# Minibinder variants against a Thermotogaceae ligase

Target, a ligase from Thermotogaceae: MFLLKTWNFPAKTNMAIDVVLAEMASQPLLRLYSWARPTISLGKHQKRIELNREYMEKAGIECVVRPTGGRAVLHWDELTYAFMVPSSHELAKKNLEDFHRTISERIFSALRKLDLPVEIEPRKGQVTKSPACFESPSMYEITLNGKKLVGSAQMRTKDFVLEHGSILFRTHVEEYARCLNLDPASLKDKFIGLEEVKDVSLENLSEKLVESFGELFGPIEYFTLNCELLNRVYEREDQFACPVS

Starting binder: GEKEFELMKKAMQDGIDEVARMLAVSSSSEMLVEAFNALIFAFFRAFMKQGFSQVLLQVYKKLEEIFEKYKDDPEKIVKELNKYLKELRKLLRQ

Predicted starting complex, target first:
């Protein structure tokens, strides 16, 4: 398995890297990353959602559109993971649910290695119409104290499968709600960050994620950025821009 | 313009400073690859609006040379990278 870690990268760059790496993948790759600024990521079908752009500009919160489906995520005080395999890989032959289950079990195992009392829910809860990812139920949802901890989305093409997601340290409920024009009370108590339960560093969480994924997909090979990759990323970045007003 | 050039130089200097801090913490294979990637990305970001540049290609080639030549000697890689960072700082002052 390849491992790539990128910290504090721009929002459009992060989305372009995930897609370009997935297109170029010759073997499983785990990417662990963060965002240069707080960022609302929209699912590919949410391009017409009404965002509080004036607030976001004042607060320094970026907007990006993901290549994956799903609902809006606020990336702030979190770890983002991406896992991708070429279509030739055995895991790519699994359906969406079984692929997602495999990834969720790796994240669950990593969180258990940190002595966190997480649970994994095999069935989807009550469906909501909320534009917020962390208010919406998912299959094989990872919870802590009955609240959603991880938000994820999957993309499948003829050439690859990509799944990426966010593991929260802090929820930033007020800011998340305000970006989406929601009442904070509607989001309150729906999701949780790791800092509410245990002092967990980004480094420790990253280490346990690498260990857990390595147990299934190892050995670890460190991926180096190259000019071909970066040129493709540059050419693709604007595809992920949020629509203007 | 002059302002855009100064922003580009600052971005590269900030990236060099970050890599220097990384190299001060560890010489592990993972940290060395993270340092390689961080430096390449800093220079890519500096030239992003102008597309690919010969500067980015030269940085990439130099880093590959250091990593290839000393692949079994991580402390030597750190030493050569720190030497190269000094050279890059010098060039940016011009």
């Amino acid at each position: 398995m390849f491992l790539l870690k990128t910290w504090n990268f721009p929002a459009k760059t992060n989305m372009a890297i995930d897609v370009v790496l997935a297109e170029m993948a010759s073997q499983p790759l785990l990417r662990l990353y963060s965002w240069a600024r707080p960022t609302i990521s929209l699912g590919k079908h949410q391009k017409r959602i009404e965002l509080n752009r004036e607030y976001m500009e004042k607060a320094g919160i970026e907007c990006v559109v993901r290549p994956t489906g799903g609902r809006a995520v606020l990336h702030w005080d979190e770890l983002t993971y991406a896992f991708m395999v070429p279509s030739s890989h055995e895991l790519a032959k699994k359906n969406l649910e079984d692929f997602h289950r495999t990834i969720s079990e790796r994240i669950f195992s990593a969180l258990r290695k940190l002595d966190l009392p997480v649970e994994i829910e095999p069935r989807k809860g009550q469906v909501t119409k909320s534009p917020a990812c962390f208010e919406s139920p998912s299959m094989y949802e990872i919870t802590l104290n009955g609240k959603k901890l991880v938000g994820s989305a999957q993309m499948r093409t003829k050439d690859f499968v990509l799944e990426h997601g966010s593991i929260l340290f802090r929820t930033h409920v007020e800011e998340y709600a305000r970006c989406l024009n929601l009442d904070p009370a509607s989001l309150k108590d729906k999701f949780i960050g790791l800092e509410e339960v245990k002092d967990v560093s980004l480094e420790n969480l990253s280490e346990k994620l690498v260990e857990s994924f390595g147990e299934l997909f190892g050995p670890i090979e460190y991926f180096t950025l190259n000019c071909e990759l970066l040129n493709r990323v540059y050419e693709r970045e604007d595809q992920f821009a949020c629509p203007v007003s | 313009g002059e302002k855009e050039f100064e922003l580009m130089k600052k971005a590269m200097q900030d990236g060099i400073d970050e890599v220097a801090r990384m190299l001060a913490v560890s010489s592990s294979s993972e940290m060395l690859v993270e340092a390689f990637n961080a430096l390449i990305f800093a220079f890519f970001r500096a030239f992003m609006k102008q597309g690919f540049s010969q500067v980015l290609l030269q940085v990439y080639k130099k880093l590959e040379e250091i990593f290839e030549k000393y692949k079994d000697d991580p402390e030597k890689i750190v030493k050569e990278l720190n030497k190269y960072l000094k050279e890059l700082r010098k060039l940016l002052r011009q």

Every structure and effect described here was predicted by computation, not measured.

## 1. N37D and I40Q

When N37D and I40Q were introduced into the starting binder, the first reference, predicted binding declined. Binder N37 had hydrogen bonded to the backbone of target F223 and L225, whereas D37 kept only the bond to L225, probably because aspartate lacks the amide's hydrogen donor. Q40 replaced a marginal hydrophobic contact with its own bond to the target L225 backbone. Either change could have caused the decline, and neither was kept.

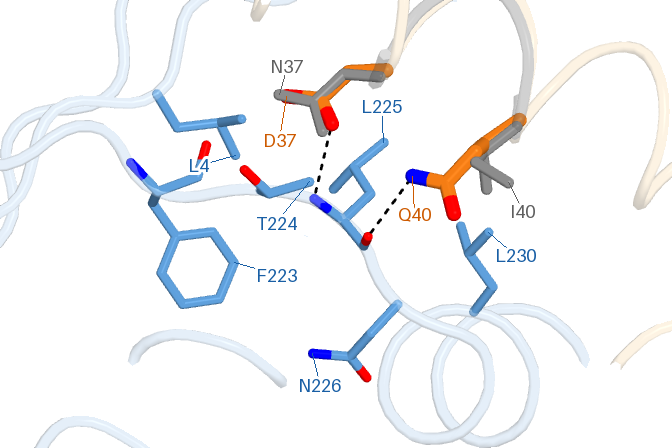
N37D and I40Q, with old side chains in gray, new ones in orange, and target residues including F223, T224 and L225 in blue. Each close-up shows one of several predicted models, with close polar atoms joined by dashes; the discussion ignores those that don't recur across predictions.

## 2. I40L, F52M and Y60Q

I40L, F52M and Y60Q together gave a far better predicted binder than the reference. Binder I40 had only grazed target L225 and L230, but L40 packed against both and against N226, suggesting that leucine's shape reached this hydrophobic patch better. On binder helix 3, Q60 retained the tyrosine's contacts with target N226 and C227 and added a hydrogen bond to the C227 backbone. Binder loop position 52 made no consistent contact before or after. The credit could not be divided, and all three changes entered the new reference.

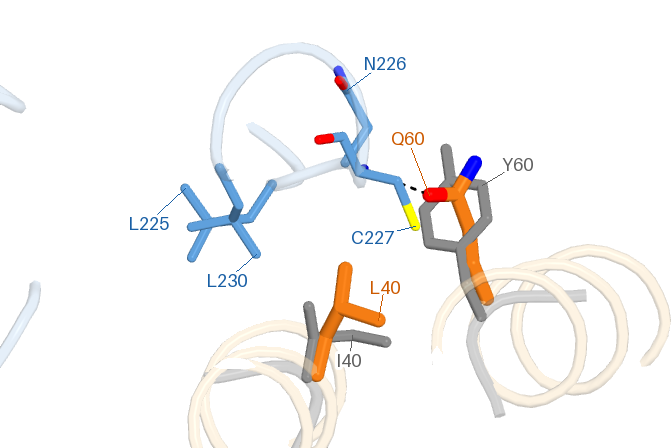
Y60Q and I40L beside target L225, N226, C227 and L230.

## 3. E30S and F44Y

The E30S and F44Y variant was modelled as roughly equivalent to the reference. Binder S30 replaced a salt bridge to target K5 with a hydrogen bond, while binder E34 took up a salt bridge to that lysine. Y44 stayed against target L230 and Y234 and added a hydrogen bond to E237. These gains and losses may have balanced, and the reference was retained.

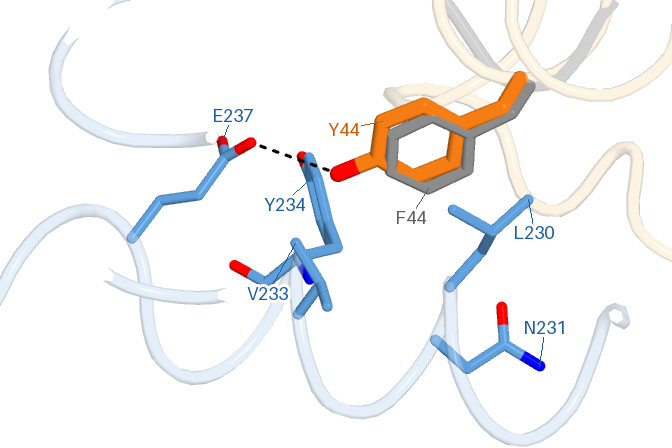
F44Y with target L230, Y234 and E237.

## 4. F44H and L57I

With F44H and L57I in the reference, predicted binding held steady. Binder H44 preserved ring packing against target L230 and Y234 and hydrogen bonded to N231, so a smaller, more polar ring seemed acceptable beside this helix. Binder R45 gained polar contacts with target T13 and E237. Against that, I57 largely withdrew from target C227, and binder L40 lost target L225. Neither change was carried forward.

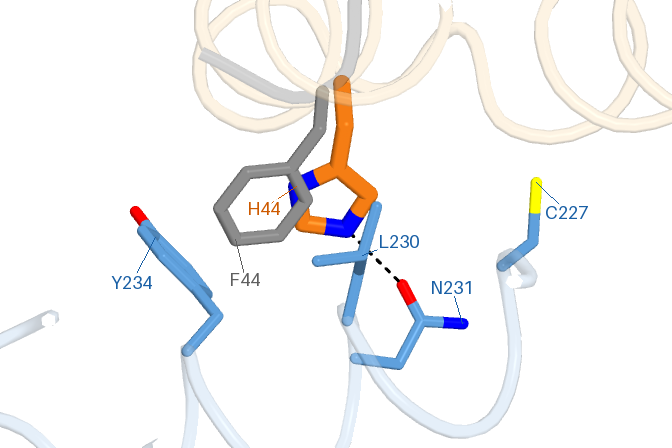
F44H near target L230, N231 and Y234.

## 5. S29Q, E30I and N37R

S29Q, E30I and N37R yielded what was expected to be a far poorer binder than the reference. The variant could not be placed reliably on the target, so its contacts were unknown. Previously, binder S29 and E30 had rested on target Y222, E30 had paired with target K5, and N37 had bonded to the target backbone. Arginine may have been too long for the asparagine's site, although its effect was not isolated. All three changes were dropped.

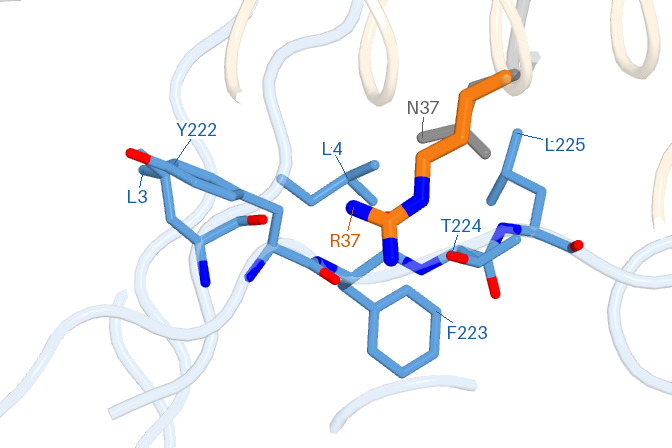
N37R, laid onto the earlier design's pose, with target F223, T224 and L225.

## 6. N37F and K49G

The N37F and K49G variant behaved in the prediction as a severely compromised binder, with no dependable placement on the target. A phenyl ring cannot reproduce the hydrogen bonds from binder N37 to the backbone of target F223 and L225, which offered a plausible cause. Binder K49 had only brushed target Y234, but glycine could also have destabilized binder helix 2. The reference stayed unchanged.

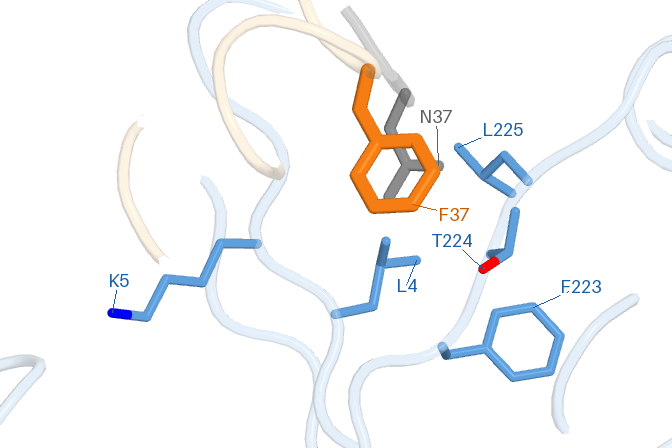
N37F with target K5, F223, T224 and L225.

## 7. V33L, F44Q and R45Y

When V33L, F44Q and R45Y were introduced, predicted binding fell sharply. Binder Q44 still touched target L230 and bonded to its backbone, but lost the phenylalanine's packing against target Y234. L33 met target Y222 as valine had, and position 45 remained peripheral, skimming target T13 and E237 instead of P10. Binder S29 also lost target Y222. Removing the ring at 44 was a reasonable but unproven explanation, and none of the changes was kept.

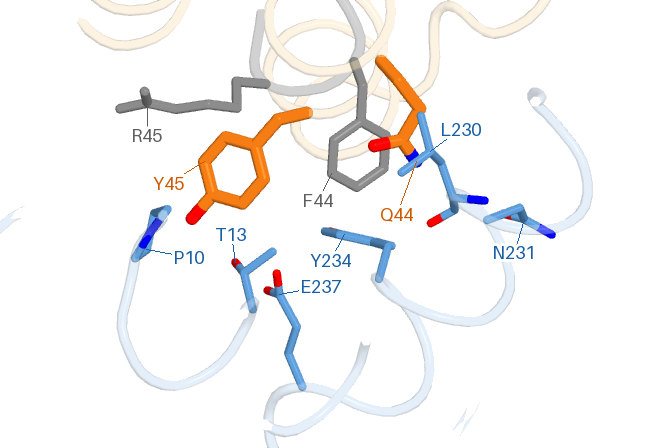
F44Q and R45Y among target P10, T13, L230, Y234 and E237.

## 8. S29L and E30V

S29L and E30V made a much poorer predicted binder than the reference and were discarded. Both new side chains still contacted target Y222, and V30 touched target K5 without the glutamate's salt bridge. Binder E34 formed one instead, as it had in design 3, so the contacts did not explain so large a drop. Two hydrophobic side chains may have suited these target strands poorly, given the nearby lysine charge.

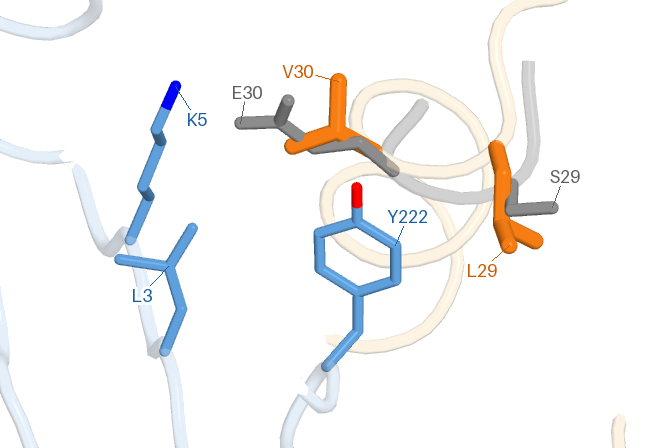
E30V and S29L facing target L3, K5 and Y222.

## 9. K49E and L57A

The K49E and L57A variant was computed to be a greatly weakened binder. Shortening binder L57 removed most of its contact with target C227, while E49 packed against target Y234 more than lysine had. Design 4 had tolerated a similar loss at C227, so that contact alone seemed insufficient as a cause. Alanine may have loosened the binder's own packing, or the charge reversal may have been costly. Neither change was retained.

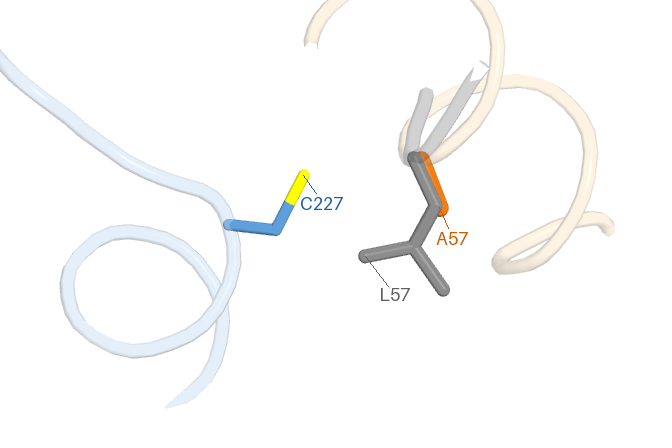
L57A next to target C227.

## 10. G15A and Q60E

Introducing G15A and Q60E left predicted binding about level. Position 15, on binder helix 1, had no consistent target contact in either form. E60 kept the packing and backbone hydrogen bond at target C227 but lost N226. Elsewhere, binder L57 lost target C227 and binder R45 gained a salt bridge to target E237, possibly in compensation. The reference stood.

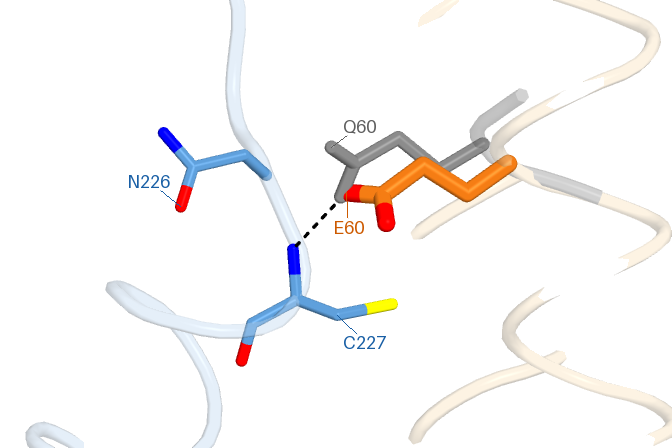
Q60E beside target N226 and C227.

## 11. E34R and F41I

E34R and F41I gave a binder expected to be on par with the reference. Binder position 34 moved from target K5 to Y222, and binder E30 lost its salt bridge to K5. F41 had covered target F9, P10 and T13, whereas I41 contacted F9 and L225. Binder F44 picked up target F9 and T13, which perhaps kept the patch covered despite the smaller side chain at 41. The changes were not adopted.

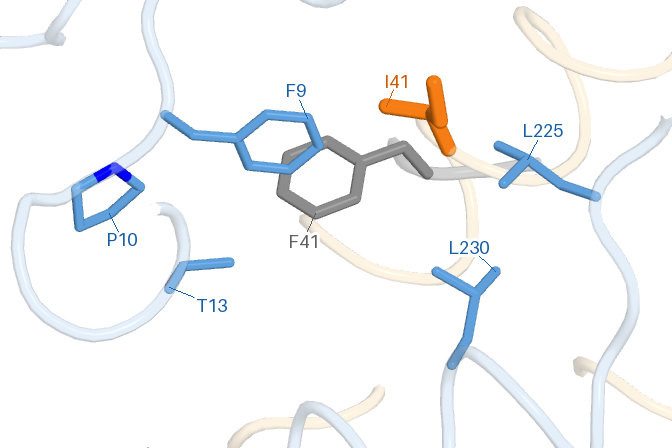
F41I among target F9, P10, T13 and L225.

## 12. S29E and F44Y

The S29E and F44Y variant was modelled as an improved binder and became the reference. Binder E29 lay against target Y222, as serine had. Y44 retained target L230 and Y234, and its hydroxyl hydrogen bonded to E237. The same bond had appeared in design 3 without a net gain, so either S29E helped here or E30S had masked a benefit there.

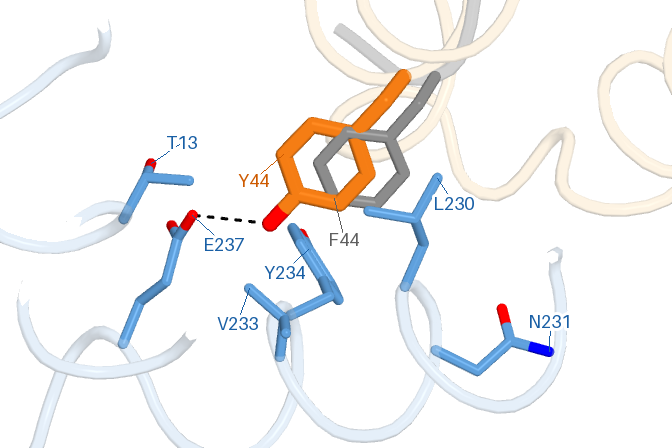
F44Y alongside target L230, Y234 and E237.

## 13. N37H, F41R and L57F

When N37H, F41R and L57F entered the new reference, predicted binding dropped steeply. Binder H37 bonded to the backbone of target K5 and L225, giving up F223. R41 left target P10 and T13, contacting N8, F9 and the W7 backbone, and F57 scarcely reached target C227. Binder L40 also lost target L225 and N226, and binder V33 lost target Y222. The new polar bonds apparently could not repay the lost packing, and the changes were dropped.

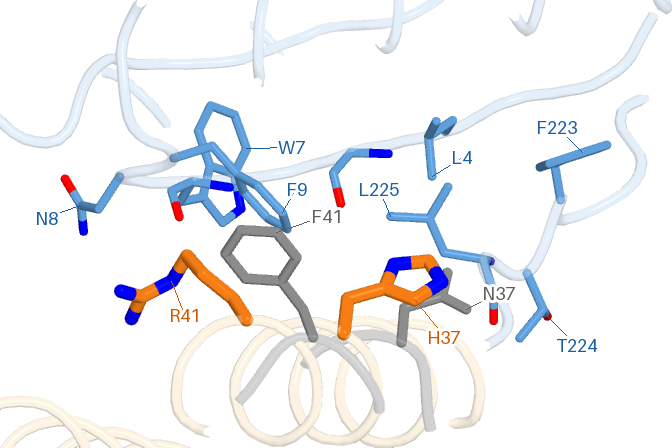
N37H and F41R with target K5, W7, F9, F223 and L225.

## 14. E30F and F41R

E30F and F41R produced a far weaker predicted binder than the reference. Binder F30 touched target K5 and Y222 but could not form the salt bridge. R41 again gave up target P10 and T13, this time bonding to the backbone of W7 and N8, while binder L40 lost target N226 and L230. Both R41 designs suggested that a charge fitted this largely nonpolar patch badly, though neither tested it alone. The reference was kept.

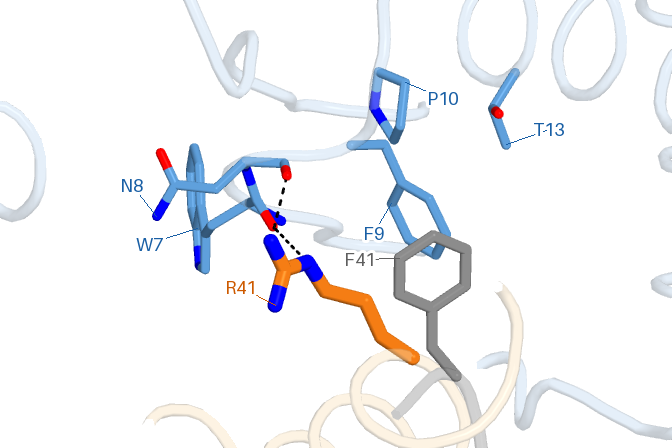
F41R near target W7, N8, F9, P10 and T13.

## 15. Y44F and F47L

The Y44F and F47L variant behaved in the prediction as a stronger binder and became the reference. Restoring binder F44 removed the hydrogen bond to target E237, but the ring packed against N231 as well as L230 and Y234. Binder R45 formed a salt bridge with target E237, and binder E34 hydrogen bonded to target W7. Position 47 had no consistent target contact, so any contribution from leucine was probably indirect. The tyrosine hydroxyl appeared dispensable in this setting.

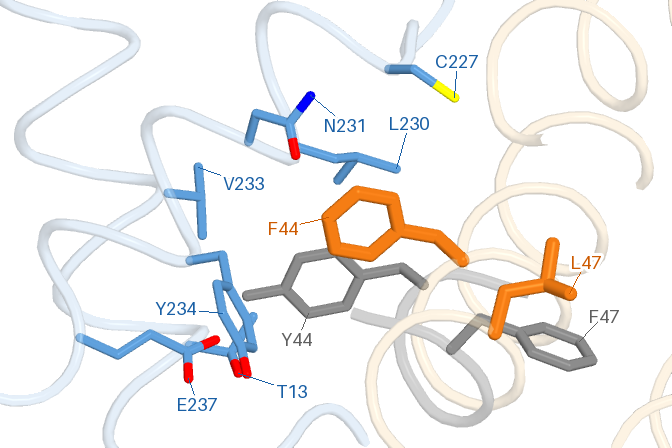
Y44F and F47L with target L230, N231, Y234 and E237.

## 16. V33Y and F41M

With V33Y and F41M added, predicted binding declined. Binder Y33 reached target T224 in addition to Y222. M41 kept target F9 and T13 but exchanged P10 for L225 and L230. Binder F44 lost target N231, and the salt bridge from binder R45 to target E237 disappeared. Wider contact at the changed positions may thus have come at their neighbors' expense. Neither change was kept.

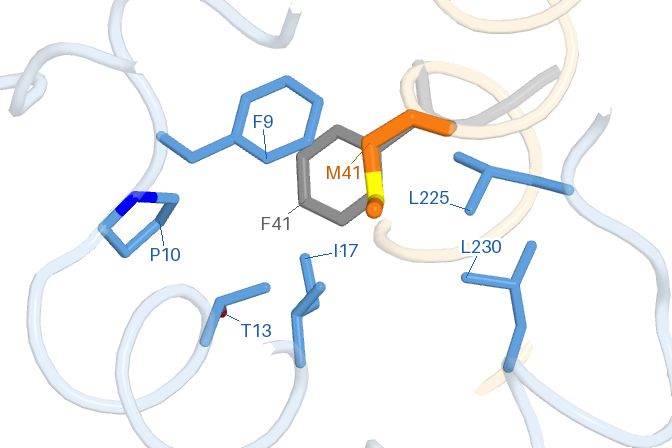
F41M among target F9, P10, T13, L225 and L230.

## 17. V33R and Q60E

V33R and Q60E made a poorer predicted binder than the reference and were set aside. Binder R33 stayed on target Y222 and added a hydrogen bond to T224, while E60 preserved the glutamine's contacts with target N226 and C227. The contacts did not account for the decline. Since Q60E had been tolerated in design 10, the long, charged arginine was the likelier cause, although the reference had changed since then.

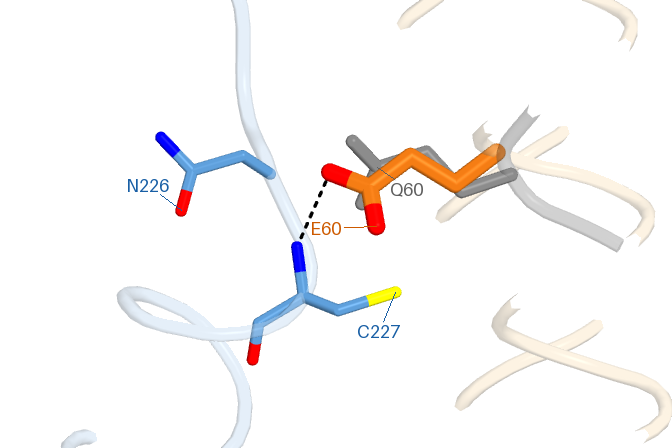
Q60E facing target N226 and C227.

## 18. E29P and E30S

The E29P and E30S variant was computed to bind about as well as the reference. Binder P29 kept only a glancing contact with target Y222. S30 still packed there but lost the salt bridge to target K5, which binder E34 again took over, perhaps cushioning the loss. Neither change was carried forward.

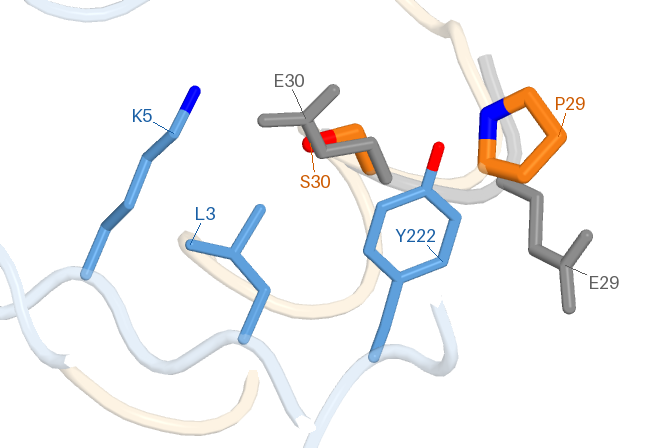
E30S and E29P beside target L3, K5 and Y222.

## The best design

Design 15 was the best overall and was predicted to bind far better than the start. It carried S29E, I40L, F47L, F52M and Y60Q, with position 44 back at phenylalanine.

Final sequence: GEKEFELMKKAMQDGIDEVARMLAVSSSEEMLVEAFNALLFAFFRALMKQGMSQVLLQVQKKLEEIFEKYKDDPEKIVKELNKYLKELRKLLRQ

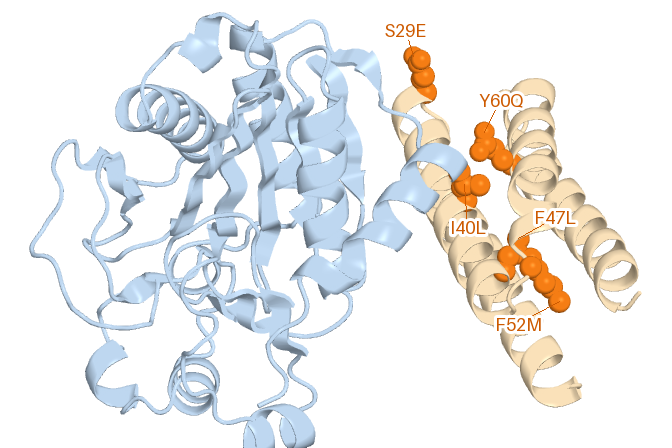
The whole final complex, with the target in pale blue, the binder in pale orange, and side chains that differ from the start as orange spheres.

## What this target wanted from a binder

The predictions favored an interface carried by binder helix 2, although changes always came in groups, so preferences at single positions remained inferences. At the center, they favored asparagine at binder 37, bonding to the backbone of target F223 and L225. Around it they favored hydrophobic packing: leucine at 40 against target L225 and L230, phenylalanine at 41 against target F9, P10 and T13, and an aromatic ring at 44 against target L230 and Y234. Isoleucine was tolerated at 41, as were tyrosine and histidine at 44.

Toward the edges, the predictions favored compact valine at binder 33 and glutamate at 29, both on target Y222, with an acid at 30 or 34 near target K5. On helix 3, they favored glutamine at 60, bonded to the target C227 backbone.

The designs predicted to fare worse were those that replaced binder N37, put arginine or methionine at 41, removed the ring at 44, enlarged V33, placed a hydrophobic side chain at 30, or combined K49E with L57A. Extra hydrogen bonds alone did not reliably improve predicted binding, especially where packing was lost.